# Shaping an antibody Fv against the toxin RelE

The target is addiction module toxin RelE from the Microgenomates group: MYKLIFYRTSRGEEPVSKYLKTLDIKVRVKFYKLLTLLENLGPSLKRPYADLLKNKIYELRIKHGSNQYRTLYFFFERDYIVITHGFTKKTSRVLEAEIKRAEVYREDFQKQIIKGEKYGSKKI

The starting Fv is: VH: QVQLTESGPGLVAPSQSLSITCTVSGFWHIIFIIHWVRQPPGKGLEWLVVIETDEFELYNSALKSRLSISKDNSKSQVFLKMNSLQTDDTAMYYCARLFPFDYWGQGTTLTVSS VL: DIELTQSPATLSVTPGDSVSLSCRASQSVDDDLHWYQQKSHESPRLLIKYTKMRHSGIPSRFSGSGSGTDFTLSINSVETEDFGMYFCQQDDDAPVTFGGGTKLEIK

Here is the predicted structure of the unmutated complex.
Amino acid sequence: MYKLIFYRTSRGEEPVSKYLKTLDIKVRVKFYKLLTLLENLGPSLKRPYADLLKNKIYELRIKHGSNQYRTLYFFFERDYIVITHGFTKKTSRVLEAEIKRAEVYREDFQKQIIKGEKYGSKKI
Amino acid sequence: QVQLTESGPGLVAPSQSLSITCTVSGFWHIIFIIHWVRQPPGKGLEWLVVIETDEFELYNSALKSRLSISKDNSKSQVFLKMNSLQTDDTAMYYCARLFPFDYWGQGTTLTVSS
Amino acid sequence: DIELTQSPATLSVTPGDSVSLSCRASQSVDDDLHWYQQKSHESPRLLIKYTKMRHSGIPSRFSGSGSGTDFTLSINSVETEDFGMYFCQQDDDAPVTFGGGTKLEIK
């Protein structure tokens, strides 16, 4: 069993939460279903629901209508999963930029942990 | 260990209001999703409403005019209110978690009778 | 609303028999079809999620199959503790709906 964390910026904003609020209700429900599966299965969650991209950045995958929705995540320590952000995939060029963004967020997350930042009401 | 426990008044007169509470113990999840589901005696299951992390609420449209849901995060409680009760609202009322329902409470019986 | 029709309404079997319970949806629910068991005077228990995934702690004699509109719960070699009600449920579209149930009873 893994523990989910939504990455937060230094200002306390959660990019994935902001993204979820922009989604149609059916897509948001699908995202919650996949997050629950991810929490239970961790790295065992595979296509069509999840995949490894590169540099240990992973994606959750949602199709609805003609759109493809993605959230990116990485594993931290033994049993944490950190969800960095989400986006609607339009082209493969967009995917490369979003992988880079997830890497930047991962670096910031790791710096925050070194400084003793809390996530929610608890220190990791 | 996650547990869901319903509590309510048991017996209520017609035309009055129901207020029932789901108490969540063991663990608050960052993904908080609680449903209310009812089951009339000897009958099937009817979904009523869901509330999620950001207090998004989605109601069964057949009952929406009579239902409201709310929560108190400090007490780990979810509240269901139903107005204008009639005898056919007599049922076992359950709270349940997530999509699909991986944890169910034991239920609380409501009898609507004069 | 998506209607789920379960058949048969009642299934009488002897322990050791293998059985299949049917759930048919009025429109496609993709793989968002789940199965629950409810014993007398108890809350429902999740058995199978997403058509074919066994929930944690569910015996391997339970399996699910199907897609779209036509779904099956199979119980290989029914045991005495398996008698009770079985419900299918969809959460592909609101409102969440349940089938009418199949009663599995001892012959």
């Amino acid at each position: 069993m893994y523990k989910l964390i939504f990455y937060r910026t230094s200002r306390g904003e959660e990019p994935v939460s902001k993204y979820l609020k922009t989604l149609d209700i059916k897509v948001r429900v699908k995202f919650y279903k996949l997050l629950t599966l991810l929490e239970n299965l961790g790295p065992s969650l595979k296509r069509p629901y999840a995949d490894l991209l590169k540099n240990k950045i992973y994606e959750l995958r949602i199709k609805h209508g003609s759109n493809q929705y993605r959230t990116l995540y990485f594993f931290f320590e033994r049993d944490y999963i950190v969800i960095t952000h989400g986006f609607t995939k339009k082209t493969s060029r967009v995917l490369e930029a979003e992988i880079k963004r997830a890497e930047v967020y991962r670096e910031d997350f790791q710096k925050q942990i070194i400084k003793g930042e809390k996530y929610g009401s608890k220190k990791i | 260990q996650v547990q869901l426990t319903e509590s309510g008044p048991g017996l209520v007169a017609p035309s009055q209001s129901l207020s029932i509470t789901c108490t969540v113990s063991g663990f608050w999840h960052i993904i908080f999703i609680i449903h209310w589901v009812r089951q009339p005696p000897g009958k099937g299951l009817e979904w009523l409403v869901v509330i999620e992390t950001d207090e998004f609420e989605l109601y069964n449209s057949a009952l929406k005019s009579r239902l409201s849901i709310s929560k108190d995060n400090s007490k780990s409680q979810v509240f269901l209110k139903m107005n204008s009760l009639q005898t056919d609202d007599t049922a076992m009322y359950y709270c349940a978690r997530l999509f699909p329902f991986d944890y169910w409470g034991q239920g609380t019986t409501l009898t609507v009778s004069s | 609303d998506i209607e789920l029709t379960q058949s048969p309404a009642t299934l009488s079997v002897t322990p050791g028999d293998s059985v299949s319970l049917s759930c048919r949806a009025s429109q496609s629910v993709d793989d968002d079809l789940h199965w629950y068991q409810q014993k007398s005077h108890e809350s429902p228990r999740l058995l199978i999620k997403y058509t074919k995934m066994r929930h944690s702690g569910i015996p391997s004699r339970f399996s699910g199959s199907g897609s779209g509109t036509d779904f099956t719960l199979s119980i290989n070699s029914v045991e005495t503790e398996d008698f009770g009600m079985y419900f299918c449920q969809q959460d592909d579209d609101a409102p969440v709906t349940f089938g009418g149930g199949t009663k599995l009873e001892i012959k």

The site is mostly helical, mixing hydrophobic residues (Ile25, Val29, Tyr32, Leu35, Leu37) with basic ones (Lys21, Lys26, Arg28, Lys33) and acidic Glu39. A strand contributes Leu4 through Phe6.

Antibody residues are marked HC (heavy chain) or LC (light chain) and numbered sequentially along each chain; unmarked residues are the target's. Every structure and effect on binding here comes from computation, not experiment. The starting design is our first lead.

## Round 1

We change HC Ile31 to Val and LC Arg54 to Leu. The isoleucine rests against Tyr32 and Leu35; the arginine has no lasting contact. How would you characterise the impact on the bound state?

It is predicted to be strongly destabilised. Valine only grazes those partners, leucine stays clear, and HC His29 loses packing against Glu39, although HC Asp54 gains a salt bridge to Arg28. We cannot apportion blame between the substitutions.

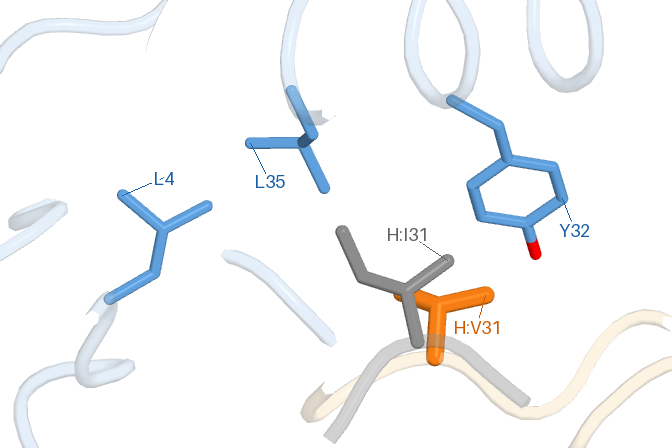
HC Ile31 to Val near Tyr32 and Leu35, with the old side chain gray, the new one orange and target residues blue. Throughout, dashed lines are the polar contacts of just the one model drawn; the description keeps to bonds found in a majority of the models.

## Round 2

Now we pair HC Ile31 to Val with LC Asp91 to Val. The aspartate holds Lys33 through a salt bridge, packing and a backbone hydrogen bond. How does this variant fare against the current lead?

Far worse, by prediction. No reliable pose emerges, so contacts cannot be read. Removing a charge partner of Lys33 is a plausible but unproven cause.

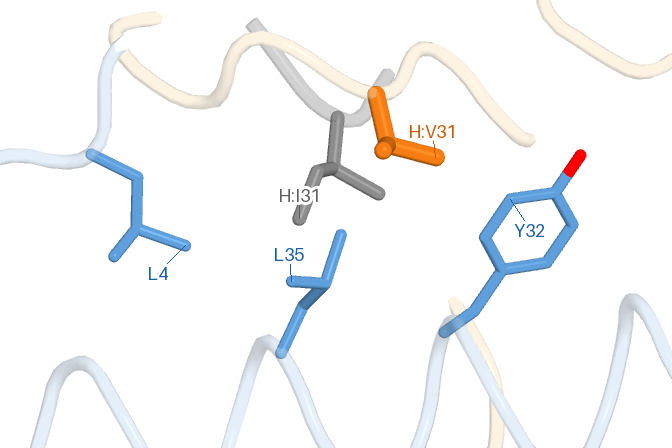
HC Ile31 to Val beside Leu4, Tyr32 and Leu35.

## Round 3

LC Asp92 brushes Lys26 and Lys33. Before we order LC Asp92 to His, does it hurt binding?

No, it is computed to be essentially neutral, and the lead stands. Histidine makes no persistent contact, suggesting that those glancing contacts contribute little.

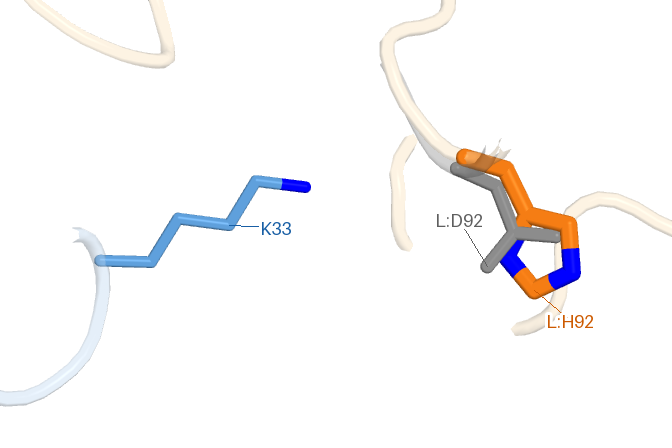
LC Asp92 to His near Lys33.

## Round 4

LC Lys49, in the framework, just reaches Asn40. What does LC Lys49 to Thr do to the bound state?

The modelled complex is greatly destabilised. Threonine stays off the target, and HC His29 loses its hydrogen bond and packing with Glu39, while LC Asp32 and LC Tyr50 gain contacts with Lys33. The damage may therefore be indirect.

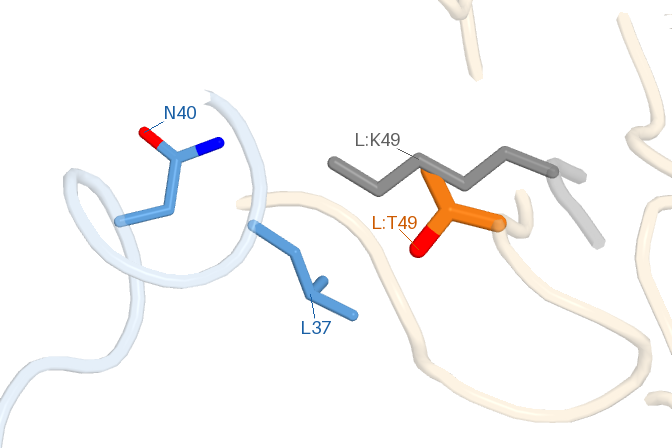
LC Lys49 to Thr near Leu37 and Asn40.

## Round 5

HC Phe99, in CDR-H3, lies against Val29 and Lys33. How does HC Phe99 to Tyr compare with the current lead?

It is predicted to fare better, and we carry it forward. Tyrosine keeps both partners. HC Phe56 gains contact with Arg28, while Tyr32 loses its packing with HC Ile31 and its hydrogen bond to HC Glu52. These contacts do not explain the hydroxyl's benefit.

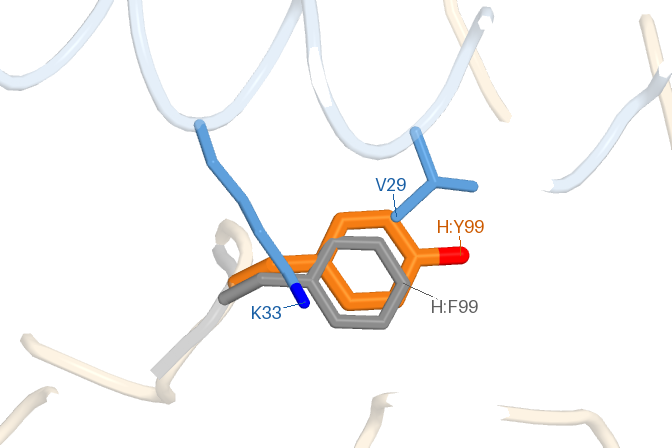
HC Phe99 to Tyr beside Val29 and Lys33.

## Round 6

In the current lead, HC Ile31 leans on Leu35. Would ordering HC Ile31 to Val alone cost us binding?

Yes, predicted binding suffers. Valine meets both Tyr32 and Leu35, so the contacts offer no clear reason.

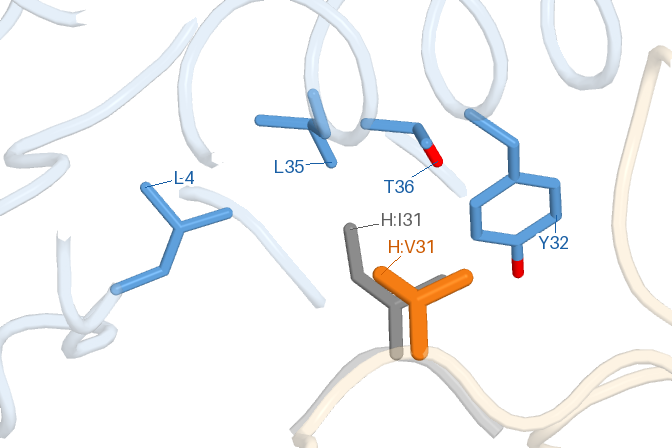
HC Ile31 to Val among Leu4, Tyr32, Leu35 and Thr36.

## Round 7

Take HC Trp28 to Phe with LC Ala94 to Phe. The tryptophan skims Ser121; the alanine has no regular partner. How does the bound state respond?

It is stabilised in the model, and both substitutions join the lead. HC Phe28 makes no lasting contact, but LC Phe94 settles against Ile25 and Val29, and HC Ile31 regains Tyr32. Covering that hydrophobic patch probably helps, though neither substitution is tested alone.

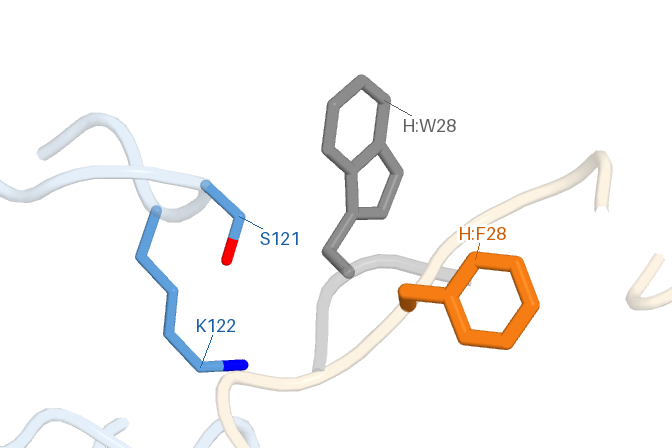
HC Trp28 to Phe near Ser121 and Lys122.

## Round 8

HC Tyr99 sits against Val29 and Lys33. How does HC Tyr99 to Gln fare?

Far worse, the calculation says. Glutamine reaches the same residues, but the pose shifts. Despite new contacts elsewhere, HC Ile30 loses Ile5 and LC Phe94 loses Ile25. An aromatic ring may seat the helix better than a flexible amide.

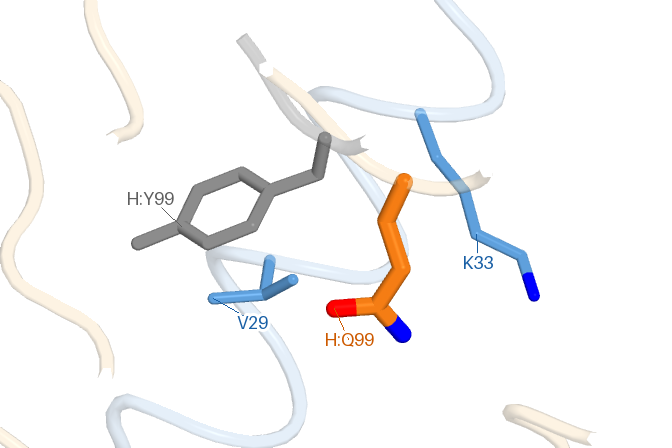
HC Tyr99 to Gln beside Val29 and Lys33.

## Round 9

Consider HC Ile31 to Val with HC Phe101 to Met. The isoleucine contacts Tyr32 and Leu35; the phenylalanine does not engage the target. Does the pair hurt binding?

No, expected binding is about the same, and we keep the current lead. Valine retains Leu35, methionine stays clear, and HC Tyr99 picks up Tyr32, perhaps compensating.

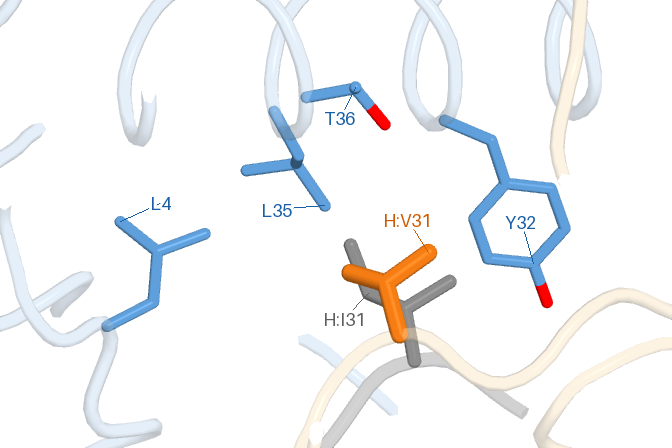
HC Ile31 to Val with Leu4, Tyr32, Leu35 and Thr36.

## Round 10

Next come HC Phe28 to His and LC Asp91 to Trp. The phenylalanine has no settled contact; the aspartate grips Lys33. What happens to the bound state?

It is predicted to be severely destabilised. Histidine finds no partner. Tryptophan contacts Val29 and Lys33 and keeps the backbone hydrogen bond, but forfeits the salt bridge; LC Tyr50 also loses Lys33, and LC Phe94 loses Ile25. As in round 2, the missing charge is suspect but not isolated.

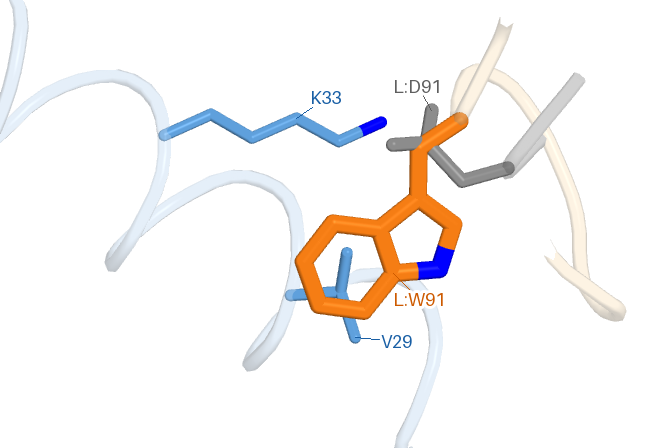
LC Asp91 to Trp beside Val29 and Lys33.

## Round 11

HC Ile31 touches Tyr32 and Leu35 in the current lead. How does HC Ile31 to Val fare alone in this background?

About equally, by prediction, so isoleucine stays. Valine meets Phe6 and Tyr32, HC Glu52 and HC Tyr99 also engage Tyr32, and HC Asp54 pairs with Lys21. Set beside round 6, this suggests that the cost of shortening depends on the surrounding design.

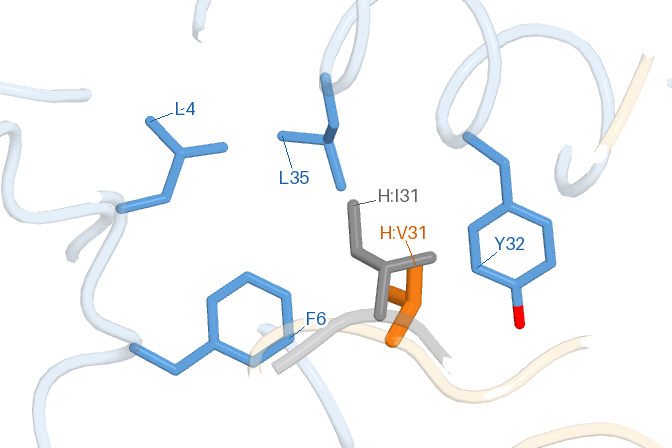
HC Ile31 to Val among Leu4, Phe6, Tyr32 and Leu35.

## Round 12

HC Leu98 grazes Thr36. Before HC Leu98 to Glu goes on the order sheet, will it hurt?

Yes, computed binding weakens. Glutamate hydrogen-bonds to Thr36 but sits close to Glu39, and HC Ile31 trades Tyr32 for Leu4. Repulsion between the acids likely outweighs the new bond.

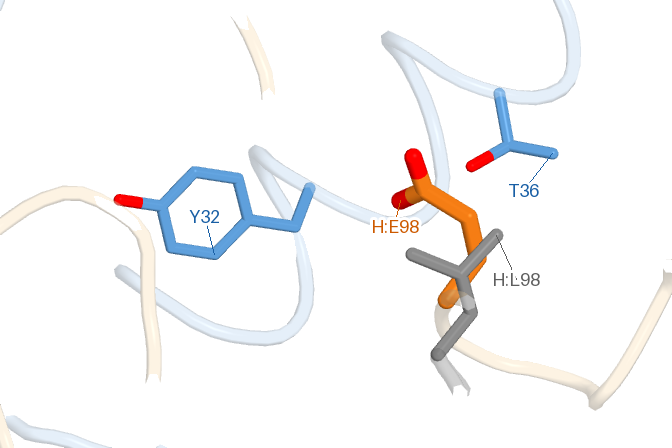
HC Leu98 to Glu near Tyr32 and Thr36.

## Round 13

HC Phe56 now only brushes Arg28. How would you describe the effect of HC Phe56 to Tyr on the bound state?

Its predicted stability is essentially unaltered, and the lead holds. Tyrosine nestles against Ile25 and Arg28, but the added contact brings no evident advantage.

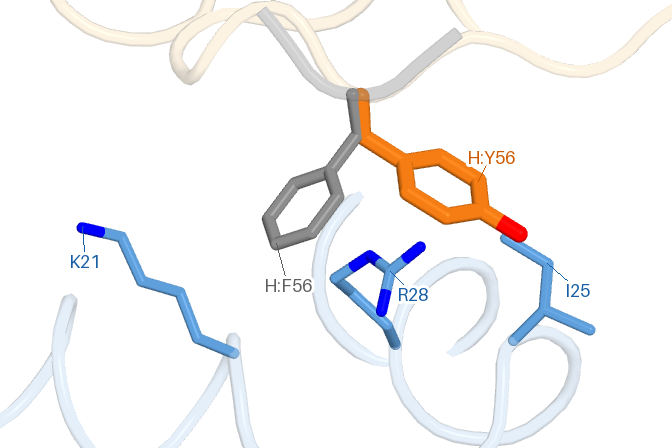
HC Phe56 to Tyr near Lys21, Ile25 and Arg28.

## Round 14

LC Asp32 forms a salt bridge with Lys33. How does LC Asp32 to Glu measure up?

It fares worse in the model. Glutamate bridges to Lys30 and Lys33, LC Asp92 also pairs with Lys30, and LC Met53 meets Tyr49. These gains leave the loss unexplained; perhaps the longer side chain costs more to hold in place.

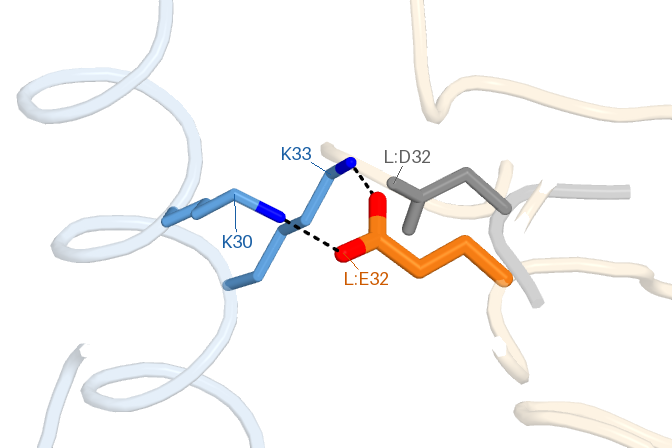
LC Asp32 to Glu beside Lys30 and Lys33.

## Round 15

HC Ile33 rests on Tyr32, and LC Phe94 covers Ile25 and Val29. Does combining HC Ile33 to Ser with LC Phe94 to Asn harm binding?

Yes, binding is expected to suffer. Serine scarcely reaches Tyr32, asparagine disengages, and the pose moves, with HC Ile31 replacing HC Ile30 against Leu4 and Phe6. Lost hydrophobic contact at either substituted position could be responsible.

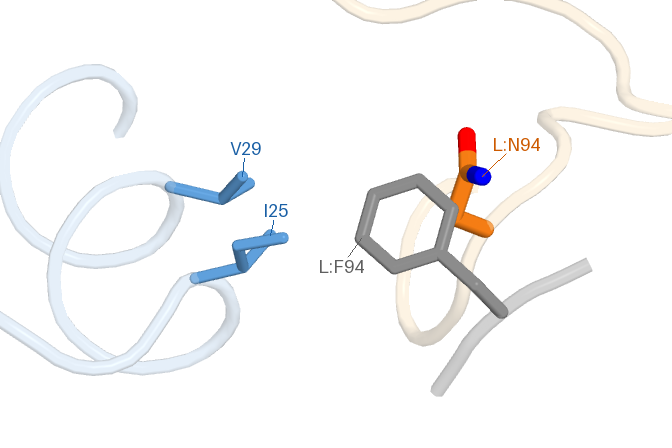
LC Phe94 to Asn near Ile25 and Val29.

## Round 16

LC Asp30 lightly touches Lys30. Where does LC Asp30 to Asn leave the bound state?

About as stable as before, by calculation, so we keep the lead. Asparagine has no consistent contact, and this peripheral charge seems dispensable.

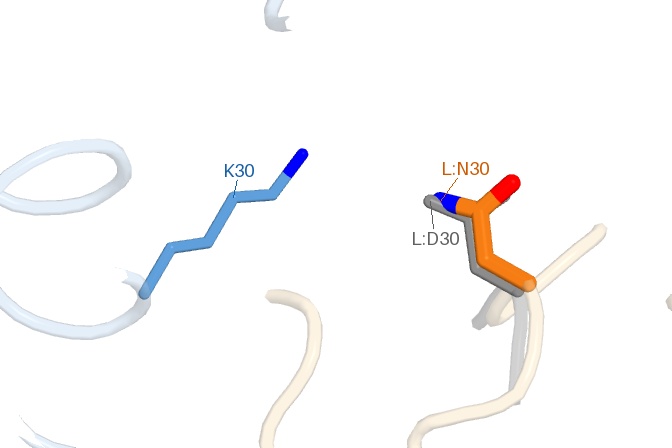
LC Asp30 to Asn near Lys30.

## Round 17

HC Ile30 spans Leu4, Ile5 and Phe6, while LC Tyr50 lies against Lys33 and Leu37. How does HC Ile30 to Ala with LC Tyr50 to Arg fare?

It is predicted to fare about equally, and is not adopted. Alanine keeps Leu4 and Phe6, arginine merely skims Tyr49, and HC Tyr99 gains Tyr32. Why the lost packing costs so little is unclear.

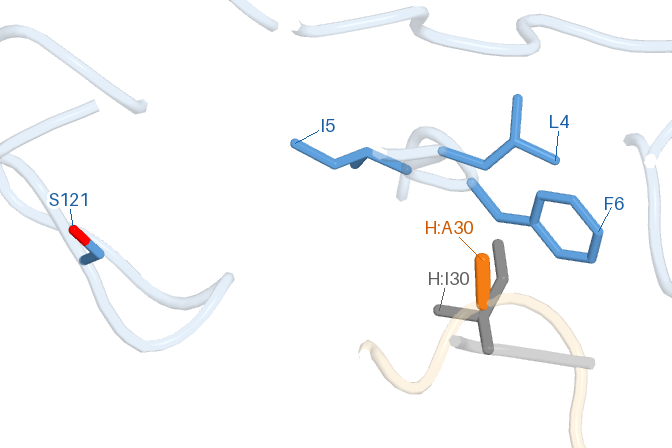
HC Ile30 to Ala beside Leu4, Ile5 and Phe6.

## What does this target want?

The best design carries HC Phe99 to Tyr, HC Trp28 to Phe and LC Ala94 to Phe. Its interface is confidently modelled, and it is predicted to bind far better than the start.

Its sequence is: VH: QVQLTESGPGLVAPSQSLSITCTVSGFFHIIFIIHWVRQPPGKGLEWLVVIETDEFELYNSALKSRLSISKDNSKSQVFLKMNSLQTDDTAMYYCARLYPFDYWGQGTTLTVSS VL: DIELTQSPATLSVTPGDSVSLSCRASQSVDDDLHWYQQKSHESPRLLIKYTKMRHSGIPSRFSGSGSGTDFTLSINSVETEDFGMYFCQQDDDFPVTFGGGTKLEIK

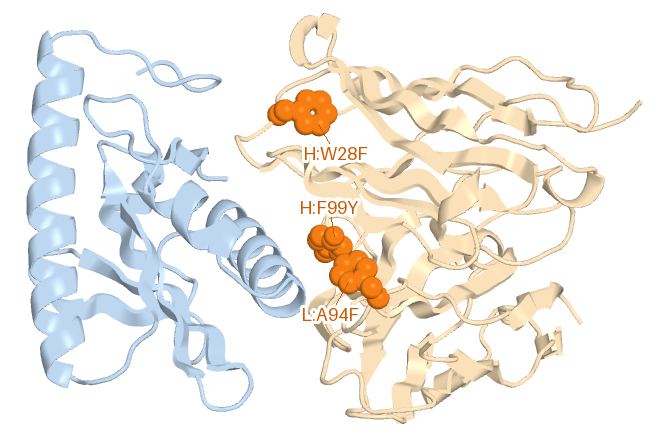
The final complex, with the target pale blue, the binder pale orange and side chains that differ from the start as orange spheres.

The predictions favour an aromatic ring at HC 99 against Val29 and Lys33, with tyrosine ahead of phenylalanine. Paired substitutions also point to hydrophobic cover from LC Phe94 on Ile25 and Val29, and possibly HC Ile33 on Tyr32. Around Lys33, they favour short acids: aspartate over glutamate at LC 32 and, less directly, aspartate at LC 91.

Isoleucine is the safer choice at HC 31, though valine is tolerated in some backgrounds, and framework LC Lys49 is worth keeping despite its slight contact. LC 30, LC 92 and HC 56 appear more forgiving. The predictions argue against placing an acid near Glu39, trading the central rings for polar amides, or assuming that extra salt bridges mean tighter binding.